Substitutions in an antibody Fv against NADH-quinone oxidoreductase subunit C

The target is NADH-quinone oxidoreductase subunit C from Chloroflexota; the sequence may be one domain of it.

Target: MSDMETPLQAHLRAASRLLLQWSKETTTPEPNRVDVVIDATDLLAAVKAMQRANWGYLATITGIDLGVEAGEIELLYHFCSGAAVVTLRVRTPRDDPFVPSIYEIVPSVSFYERELIEMLGVTIVNTPNTQRLFLPDDWPAGVYPLRKDFKLEDAQTPGQGAGAGE

Starting Fv, heavy chain (HC) then light chain (LC), with residues numbered sequentially along each chain: VH: EVQLQESGPGLVQPSQSLSITCTVSGFSLSYNYVHWVRQSPGKGLEWLGVIRLRGKTYYNAAFISRLSISKDNSKSQVFFKMNSLQTNDTAIYFCVRTDLLDLPIDYWGQGTLVTVSA VL: DVLMTQTPLSLPVSLGDQASISCRSSQTLQKSSSNTYLEWYLQKPGQSPKLLIYKASNRASGVPDRFSGSGSGTDFTLKISRVEAADLGVYYCFQSTNYPHTFGGGTKLEIK

Co-folded model of the target and the binder:
């Protein structure tokens, strides 16, 4: 009885197989979840594959600053299908973070991509709109409130001008 | 149409500094890396360094003590400076672009010949 | 530094021949399960190098299908199924997996 693969497990396995060619690491953090770590340069191909297979829908994009010591920012692309969740995890160097935009595949992500730019300072290559969503117009360039080393005084200092360069 | 054009001095005397300007068009320095590569008869093609999106640089260790790369995104220009030139620095110097989607160097400038002659 | 060794250094051919050029790296160029950052360039006399192959096996835009790249790890090959006059010049392999990025020494494809 407990040896039989459930429909949920079969569905997650189908996604894992689809993504295997790009996987650096595949994990199951919960019974209803599969996480797949991929390179940034494989993100478009992986998202296209999920779209073409009609495996659920892209529910959201989140980002995590892994910190100064780890030296990476991680972006998480969450696909949902019923109770099943498949997450593409993309790590990018914290000192020069970038990923390709997936707007041409999933146009609804524009706001998620803009949030990543604004809050974490990730370059989203070829995204159609980089205008701010949340921060005030006079917020200093180069100051990102979701980075782990952010301090409130950074938003208030004359150190504005940390823009294009780090 | 992607283009890179190098503008340099042509002739440099030993121990002097070299400055080359790379002017780019058809792409944004905010979304693309620019590298510098030189080509000499004795050493073939040598990668010298890169300037990344936010101005961070990585240099070939053989050149790090005398090489500086900078850019101005608003002017679409990348600046190459190398100090203390010697005759074995005679080469064609190229600026080149990385396509970040697949990370190849996919476009090369025409190159500028720099001759270091006493 | 990753040493890139090309063989042969000179490859004399007749037009219409198949040509094969080898590139060996001193370290693996495998970055992920799917990606090997190894490129091939052709430089014709008086011109800048032009991209032929990227990620070991993908042809760049406008490159004829008689060019093919293969290999993994440390051993890579560029093949030209039928050499044409336009294919003559110097071929370079290049790795961008590690800093500093490094080129092979070149292989001159020439008429014998």
């Amino acid at each position: 009885m407990s040896d039989m693969e459930t429909p949920l497990q079969a569905h997650l396995r189908a996604a894992s197989r689809l993504l295997l060619q790009w996987s650096k690491e595949t994990t199951t953090p919960e019974p209803n979840r599969v996480d797949v770590v991929i390179d940034a340069t494989d993100l478009l191909a992986a998202v296209k594959a999920m779209q073409r297979a009609n495996w659920g829908y892209l529910a959201t994009i989140t980002g995590i600053d892994l910190g100064v010591e780890a030296g990476e920012i991680e972006l998480l692309y969450h696909f949902c299908s019923g109770a099943a969740v498949v997450t593409l995890r993309v790590r990018t160097p914290r000192d020069d973070p970038f990923v390709p935009s997936i707007y041409e595949i999933v146009p609804s992500v524009s706001f998620y991509e803009r949030e990543l730019i604004e809050m974490l300072g990730v370059t989203i290559v070829n995204t159609p709109n980089t205008q701010r969503l949340f921060l005030p117009d006079d917020w200093p360039a180069g100051v990102y409130p979701l980075r782990k080393d952010f301090k409130l005084e950074d938003a208030q200092t004359p150190g504005q001008g940390a823009g294009a360069g780090e | 149409e992607v283009q890179l054009q190098e503008s340099g001095p042509g002739l440099v005397q030993p121990s002097q500094s070299l400055s080359i300007t790379c002017t780019v068009s058809g792409f944004s320095l905010s979304y693309n890396y620019v590298h510098w590569v030189r080509q000499s008869p004795g050493k073939g093609l040598e990668w010298l360094g890169v300037i990344r999106l936010r101005g961070k640089t990585y240099y070939n260790a053989a050149f790090i003590s005398r090489l500086s790369i900078s850019k101005d995104n608003s002017k679409s220009q990348v600046f190459f400076k190398m100090n203390s030139l010697q005759t074995n620095d005679t080469a064609i110097y190229f600026c080149v672009r990385t396509d970040l989607l697949d990370l190849p160097i996919d476009y090369w400038g025409q190159g500028t010949l720099v001759t270091v002659s006493a | 530094d990753v040493l890139m060794t090309q063989t042969p250094l000179s490859l004399p051919v007749s037009l219409g021949d198949q040509a094969s050029i080898s590139c060996r790296s001193s370290q693996t160029l495998q970055k992920s399960s799917s990606n090997t950052y190894l490129e091939w360039y052709l430089q014709k006399p008086g011109q800048s190098p032009k991209l032929l192959i990227y990620k070991a096996s993908n042809r760049a835009s406008g490159v004829p299908d008689r060019f093919s790249g293969s290999g993994s790890g440390t051993d890579f090959t560029l093949k030209i199924s039928r050499v044409e006059a336009a294919d003559l010049g110097v071929y370079y392999c290049f790795q961008s997996t590690n800093y500093p990025h490094t080129f092979g020494g070149g292989t001159k494809l020439e008429i014998k």

Every structure and every verdict below was computed, and no laboratory affinity measurement stands behind any of them.

1. Trial 1 made two substitutions in the heavy chain, Y to Q at position 31 and Y to R at position 33, both in CDR-H1. The pair is predicted to be harmful, and was far inferior to the starting design by the score. Before the change, HC Y31 lay against target T123, V125 and N126, while HC Y33 hydrogen-bonded to target D96. Afterwards the model could not place the binder reliably, so there are no new contacts to read. An arginine near an aspartate looks reasonable on charge alone, yet the pair failed, and nothing here shows which substitution was responsible. The starting design remained the running best.

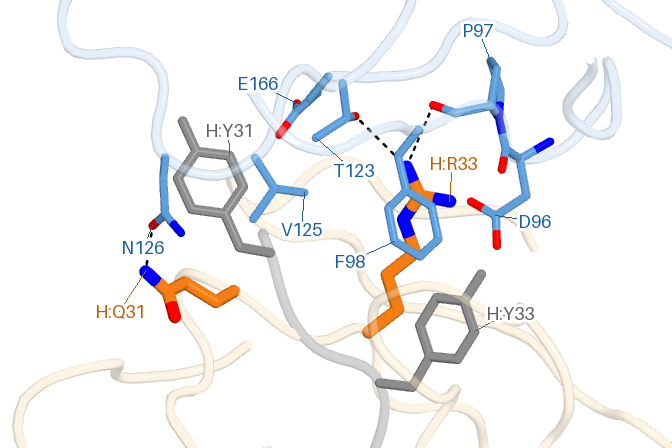
Close-up of HC Y31Q and Y33R, with the old side chains in gray, the new ones in orange and target residues, including D96, T123, V125 and N126, in blue. Throughout, dashed lines are the polar contacts of just the one model drawn; some don't hold up in repeat predictions, and the text doesn't count them.

2. Trial 2 changed HC G to K at position 55, in CDR-H2, and HC L to R at position 100, in CDR-H3. By the score this was far inferior to the running best, so the pair is predicted to be harmful. G55 had made no steady contact with the target, whereas L100 sat against target F98. No trustworthy placement came out for the double variant. One plausible reason is that arginine brings charge to a spot where a greasy leucine had met an aromatic ring, but the added lysine could also have contributed. The starting design stayed in place.

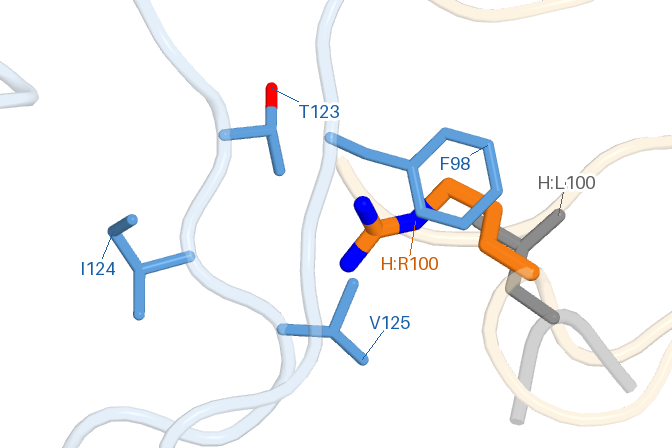
Close-up of HC L100R, laid onto the earlier design's pose, near target F98, T123, I124 and V125.

3. Trial 3 combined HC Y to R at position 58, in CDR-H2, with HC L to Y at position 100, in CDR-H3. The prediction was again harmful, and far inferior to the running best. HC Y58 had hydrogen-bonded to target D95, and HC L100 had rested on target F98. With both replaced, the modelled binding mode was too uncertain to interpret. The arginine offered a charge opposite to that of D95, and the tyrosine offered a larger, partly polar ring in place of leucine. Neither idea rescued the design, and the two effects cannot be separated. The running best did not change.

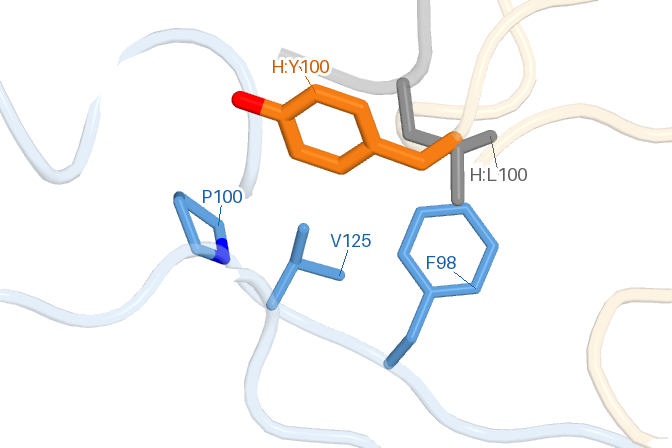
Close-up of HC L100Y near target F98, P100 and V125.

4. Trial 4 paired HC R to K at position 52, in CDR-H2, with LC S to T at position 34, in CDR-L1. This pair is predicted to be helpful: it was superior by the score and became the running best. HC R52 had both touched target D96 and formed a salt bridge with it; K52 kept the touch but not the salt bridge. LC S34 had only grazed target W22 and D42, and T34 did much the same, also reaching S23. Elsewhere, the hydrogen bond from HC Y58 to target D95 disappeared. On paper these contacts look no richer than before, so they don't explain the gain.

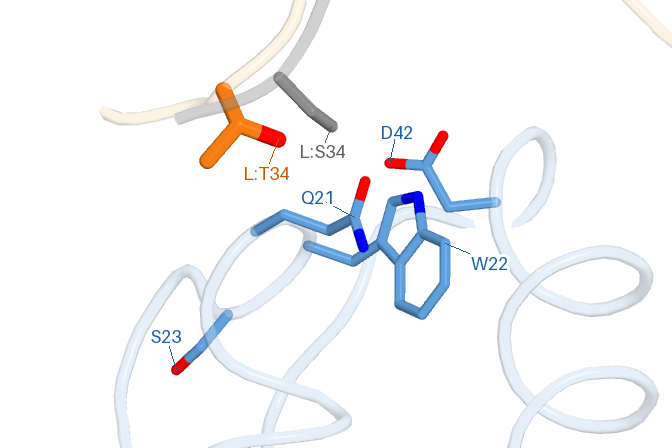
Close-up of LC S34T beside target Q21, W22, S23 and D42.

5. Trial 5, built on that new design, put I for L at HC position 100 and E for L at HC position 101, neighbors in CDR-H3. It was far inferior to the running best, a harmful prediction. L100 had covered target F98, and L101 had covered target P100. The variant gave no dependable pose. Glutamate places a negative charge where an oily side chain had faced a proline, which may be the larger insult, since leucine to isoleucine is a mild change. That remains a guess, because the two came together. The design from trial 4 was retained.

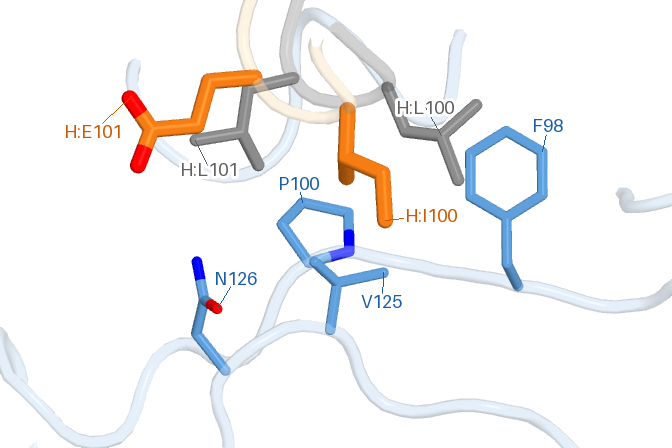
Close-up of HC L101E and L100I, laid onto the earlier design's pose, near target F98, P100, V125 and N126.

6. Trial 6 introduced threonine twice in the heavy chain: Y to T at position 31, in CDR-H1, and R to T at position 54, in CDR-H2. The result was far inferior by the score and is predicted to be harmful. Y31 had rested on target T123, V125 and N126, but T31 only brushed T123. R54 had hydrogen-bonded to target T123 and to the backbone of target G121, despite sitting near the like-charged target R147. T54 instead bonded to target D96, through both its side chain and its backbone. The hydrogen bond from LC S33 to target D39 was also lost. Threonine is smaller than either residue it replaced and lacks arginine's charge, which probably left less to hold this side of the interface. The running best stood.

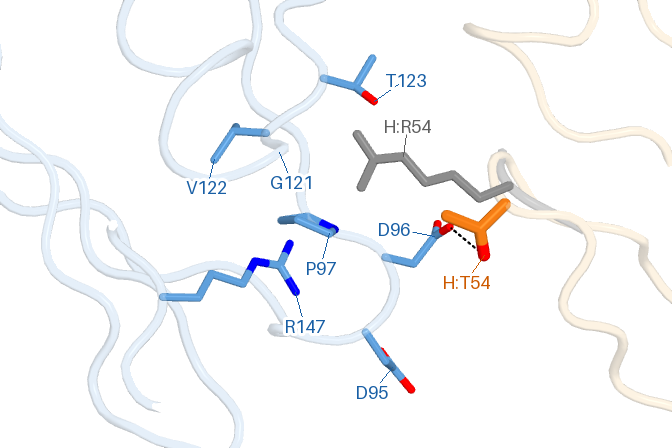
Close-up of HC R54T among target D95, D96, P97, G121, V122, T123 and R147.

7. Trial 7 joined HC L to V at position 101, in CDR-H3, with LC S to K at position 33, in CDR-L1. Superior by the score, the pair is predicted to be helpful and was carried forward as the running best. L101 had covered target P100; V101 was modelled with a hydrogen bond from its backbone to target T41. LC S33 had bonded to target D39, while K33 reached the backbone of target L20 and S23. Several neighbors shifted too. HC R54 gained a salt bridge with target D96, LC S32 a hydrogen bond to D39, and LC T34 one to D42. In exchange, HC L103 and LC Y37 let go of T41, and LC K55 lost its salt bridge with D42. The longer, charged lysine may suit this polar stretch, though credit can't be divided between the two substitutions.

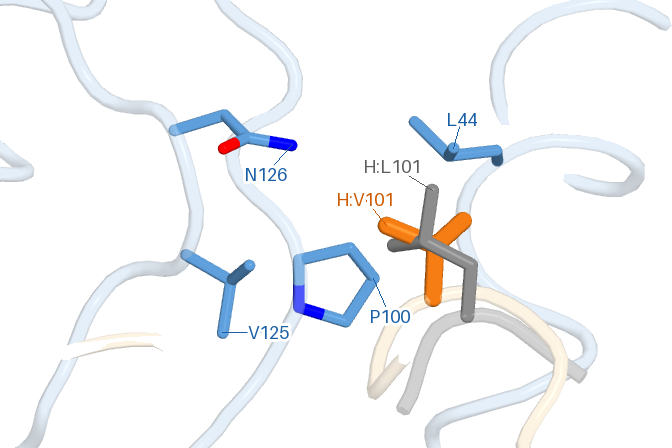
Close-up of HC L101V near target L44, P100, V125 and N126.

8. Trial 8 tested a single substitution, HC R to K at position 54. It is predicted to be harmful, and was inferior to the running best. R54 had formed a salt bridge with target D96, lain along P97, and hydrogen-bonded to T123 and to the backbone of G121. K54 kept only the G121 bond, adding a hydrogen bond to target Y144 and contact with E166 while coming near the like-charged R147. Among the knock-on changes, HC L103 and LC N35 picked up T41 as the backbone of HC V101 released it. Both side chains are positive, so charge alone seems not to account for what arginine did here. The design from trial 7 was kept.

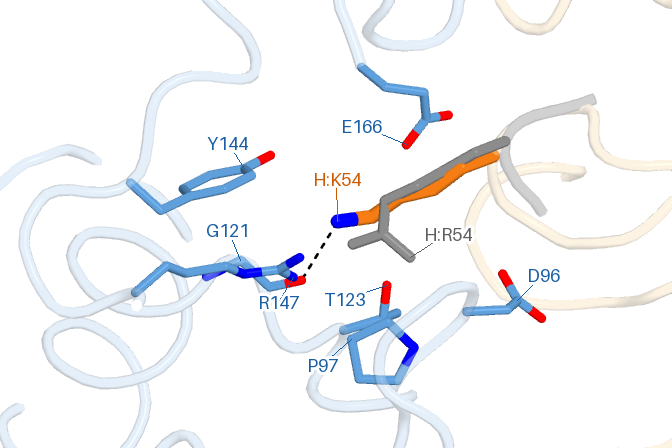
Close-up of HC R54K with target D96, P97, G121, T123, Y144, R147 and E166.

9. Trial 9 replaced LC S with V at position 32, in CDR-L1. Inferior by the score, it is predicted to be harmful. S32 had hydrogen-bonded to target D39, and V32 made no lasting contact with the target. Valine's side chain cannot form a hydrogen bond, which probably matters beside an aspartate. Other contacts moved as well: HC R54 lost its salt bridge with target D96 and drew close to R147, and HC V101 lost its backbone bond to T41. HC L103 touching T41 and a salt bridge from LC K55 to D42 were apparently not enough to compensate. The running best was unchanged.

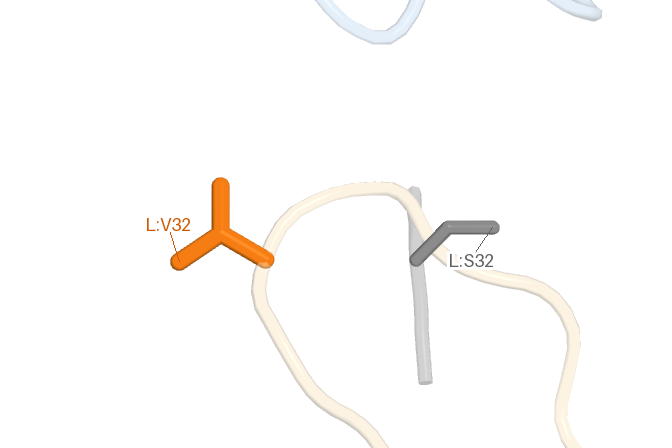
Close-up of LC S32V, with the old binder laid onto the new pose and no target residue close enough to be drawn.

10. Trial 10 returned to HC position 31, in CDR-H1, with Y to Q on its own. This time the substitution is predicted to be helpful; it was superior by the score and became the running best. Y31 had spread over target T123, V125 and N126, whereas Q31 made one hydrogen bond to the backbone of N126. HC L103 also regained contact with T41. A polar side chain may simply be well suited to the exposed N126 backbone, but the contacts give only partial support for the gain.

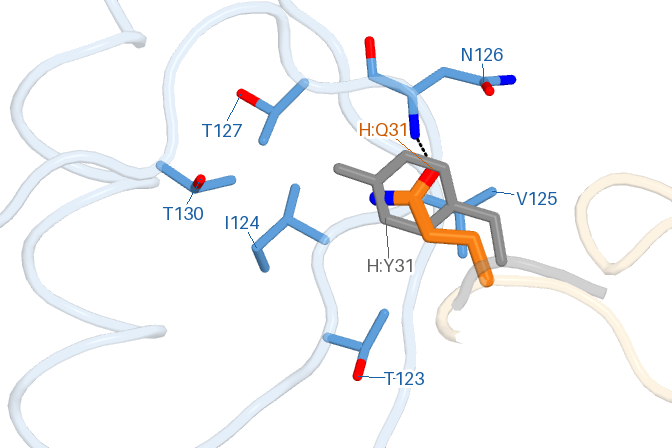
Close-up of HC Y31Q near target T123, I124, V125, N126, T127 and T130.

11. Trial 11 combined HC Y to R at position 33 with HC R to K at position 54. The pair was inferior to the running best and is predicted to be harmful. Y33 had both touched target D96 and hydrogen-bonded to it; R33 formed a salt bridge with the same residue. R54 had by now made salt bridges with target D96 and E166, lain on P97, and bonded to T123 and the backbone of G121. K54 was left with a backbone hydrogen bond to D96 and a side-chain bond to Y144. The new salt bridge at position 33 evidently did not offset the other losses in the prediction. The design from trial 10 was retained.

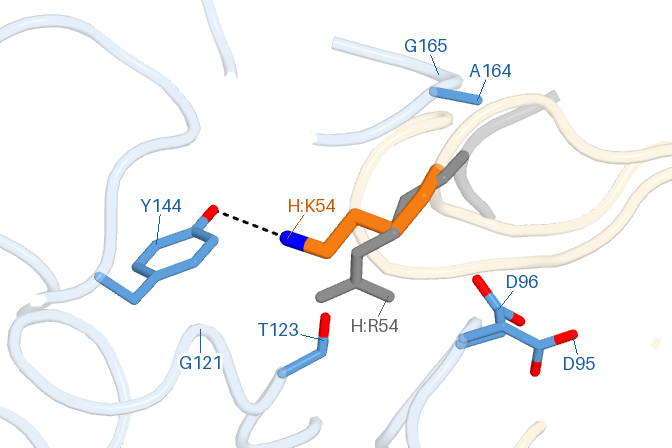
Close-up of HC R54K near target D95, D96, G121, T123, Y144, A164 and G165.

12. Trial 12 made HC Y to R at position 33 alone. It was far inferior by the score, a clearly harmful prediction. Y33's contact and hydrogen bond with target D96 gave way to a model with no settled placement. Opposite charge was therefore not sufficient at this position; tyrosine's uncharged aromatic ring, with its hydroxyl, appears to suit the site better. The running best held.

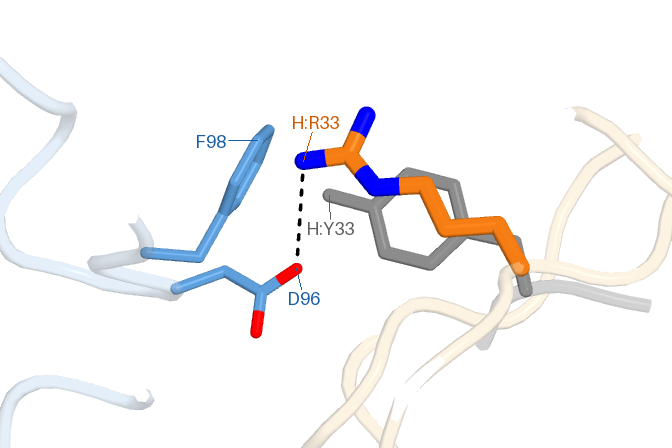
Close-up of HC Y33R near target D96 and F98.

13. Trial 13 set HC R to K at position 54 alongside LC K to I at position 31, in CDR-L1. Inferior to the running best, the pair is predicted to be harmful. K54 kept the bond to the G121 backbone and gained one to target Y144, but gave up both salt bridges, the P97 contact and the T123 bond, and it sat near R147. LC K31 had no steady contact to lose, and I31 merely skimmed target D39. The visible losses are all at position 54, though a part played by the isoleucine can't be excluded. Nothing was carried forward.

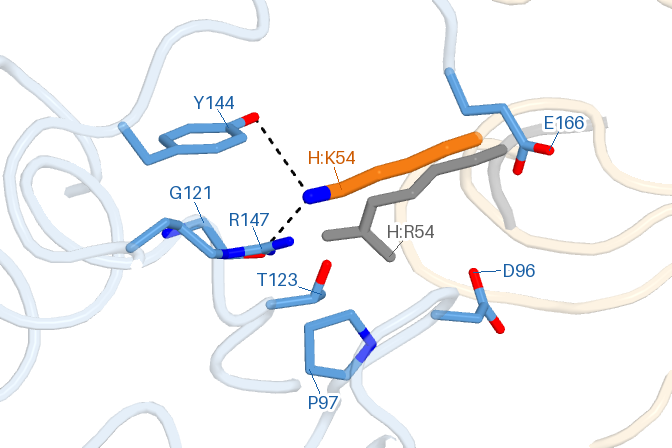
Close-up of HC R54K with target D96, P97, G121, T123, Y144, R147 and E166.

14. Trial 14 made HC R to K at position 54 by itself in the running best. The substitution is predicted to be harmless, scoring about the same, and it was not adopted. The contacts changed much as before: the salt bridges with target D96 and E166, the P97 contact and the T123 bond went, while the G121 backbone bond stayed. K54 gained a hydrogen bond to Y144, still touched E166 and lay near R147. HC L103 also lost T41. Losses on that scale might suggest a worse score, and the contacts do not explain the tie.

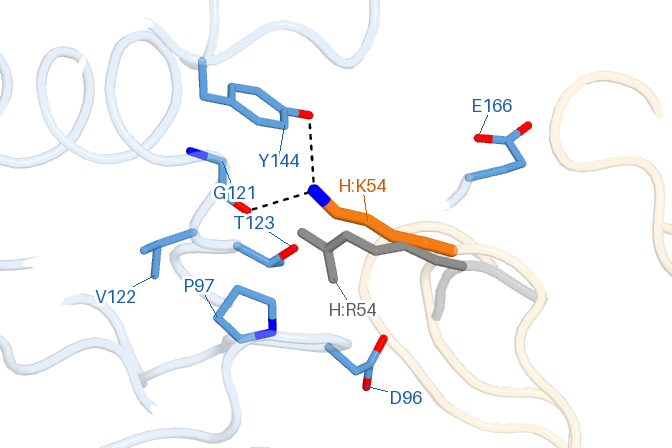
Close-up of HC R54K with target D96, P97, G121, V122, T123, Y144 and E166.

The overall best is therefore the design from trial 10, carrying HC Y31Q, R52K and L101V with LC S33K and S34T. It is predicted to be far superior to the starting design.

Final Fv, HC then LC: VH: EVQLQESGPGLVQPSQSLSITCTVSGFSLSQNYVHWVRQSPGKGLEWLGVIKLRGKTYYNAAFISRLSISKDNSKSQVFFKMNSLQTNDTAIYFCVRTDLVDLPIDYWGQGTLVTVSA VL: DVLMTQTPLSLPVSLGDQASISCRSSQTLQKSKTNTYLEWYLQKPGQSPKLLIYKASNRASGVPDRFSGSGSGTDFTLKISRVEAADLGVYYCFQSTNYPHTFGGGTKLEIK

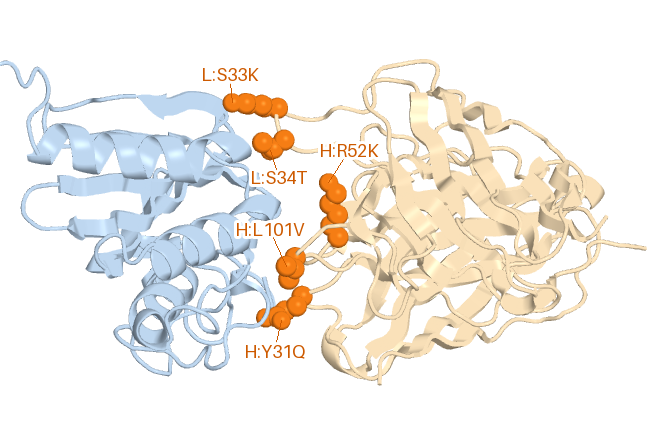
The whole final complex, with the target in pale blue, the binder in pale orange and the side chains that differ from the start as orange spheres.

What do the predictions favor against this target? Its acidic residues, D95, D96 and E166 on one side and D39 and D42 on the other, call for polar or positive partners, but the partner has to fit as well as carry the right charge. At HC 33, tyrosine is favored over arginine, which failed badly alone. At HC 54, arginine is the safer choice: lysine was worse in one background and about equal in another, and threonine failed only alongside a second change. HC K52 and K56 supply further positive charge near D96 and D95.

HC 100 should probably stay leucine, facing F98 and V125. Arginine, tyrosine and isoleucine all lost there, though always with a partner substitution. Valine was accepted at HC 101 and glutamate was not, again in pairs, so a small oily residue is the cautious pick beside P100. At HC 31, glutamine was helpful alone in the later background.

On the light chain, position 32 wants a small polar residue near D39, not valine. Lysine at 33 and threonine at 34 came in with winning pairs, so their own contributions remain unproven. The main things to avoid are charge in the oily CDR-H3 patch and the assumption that any positive side chain will do beside an aspartate.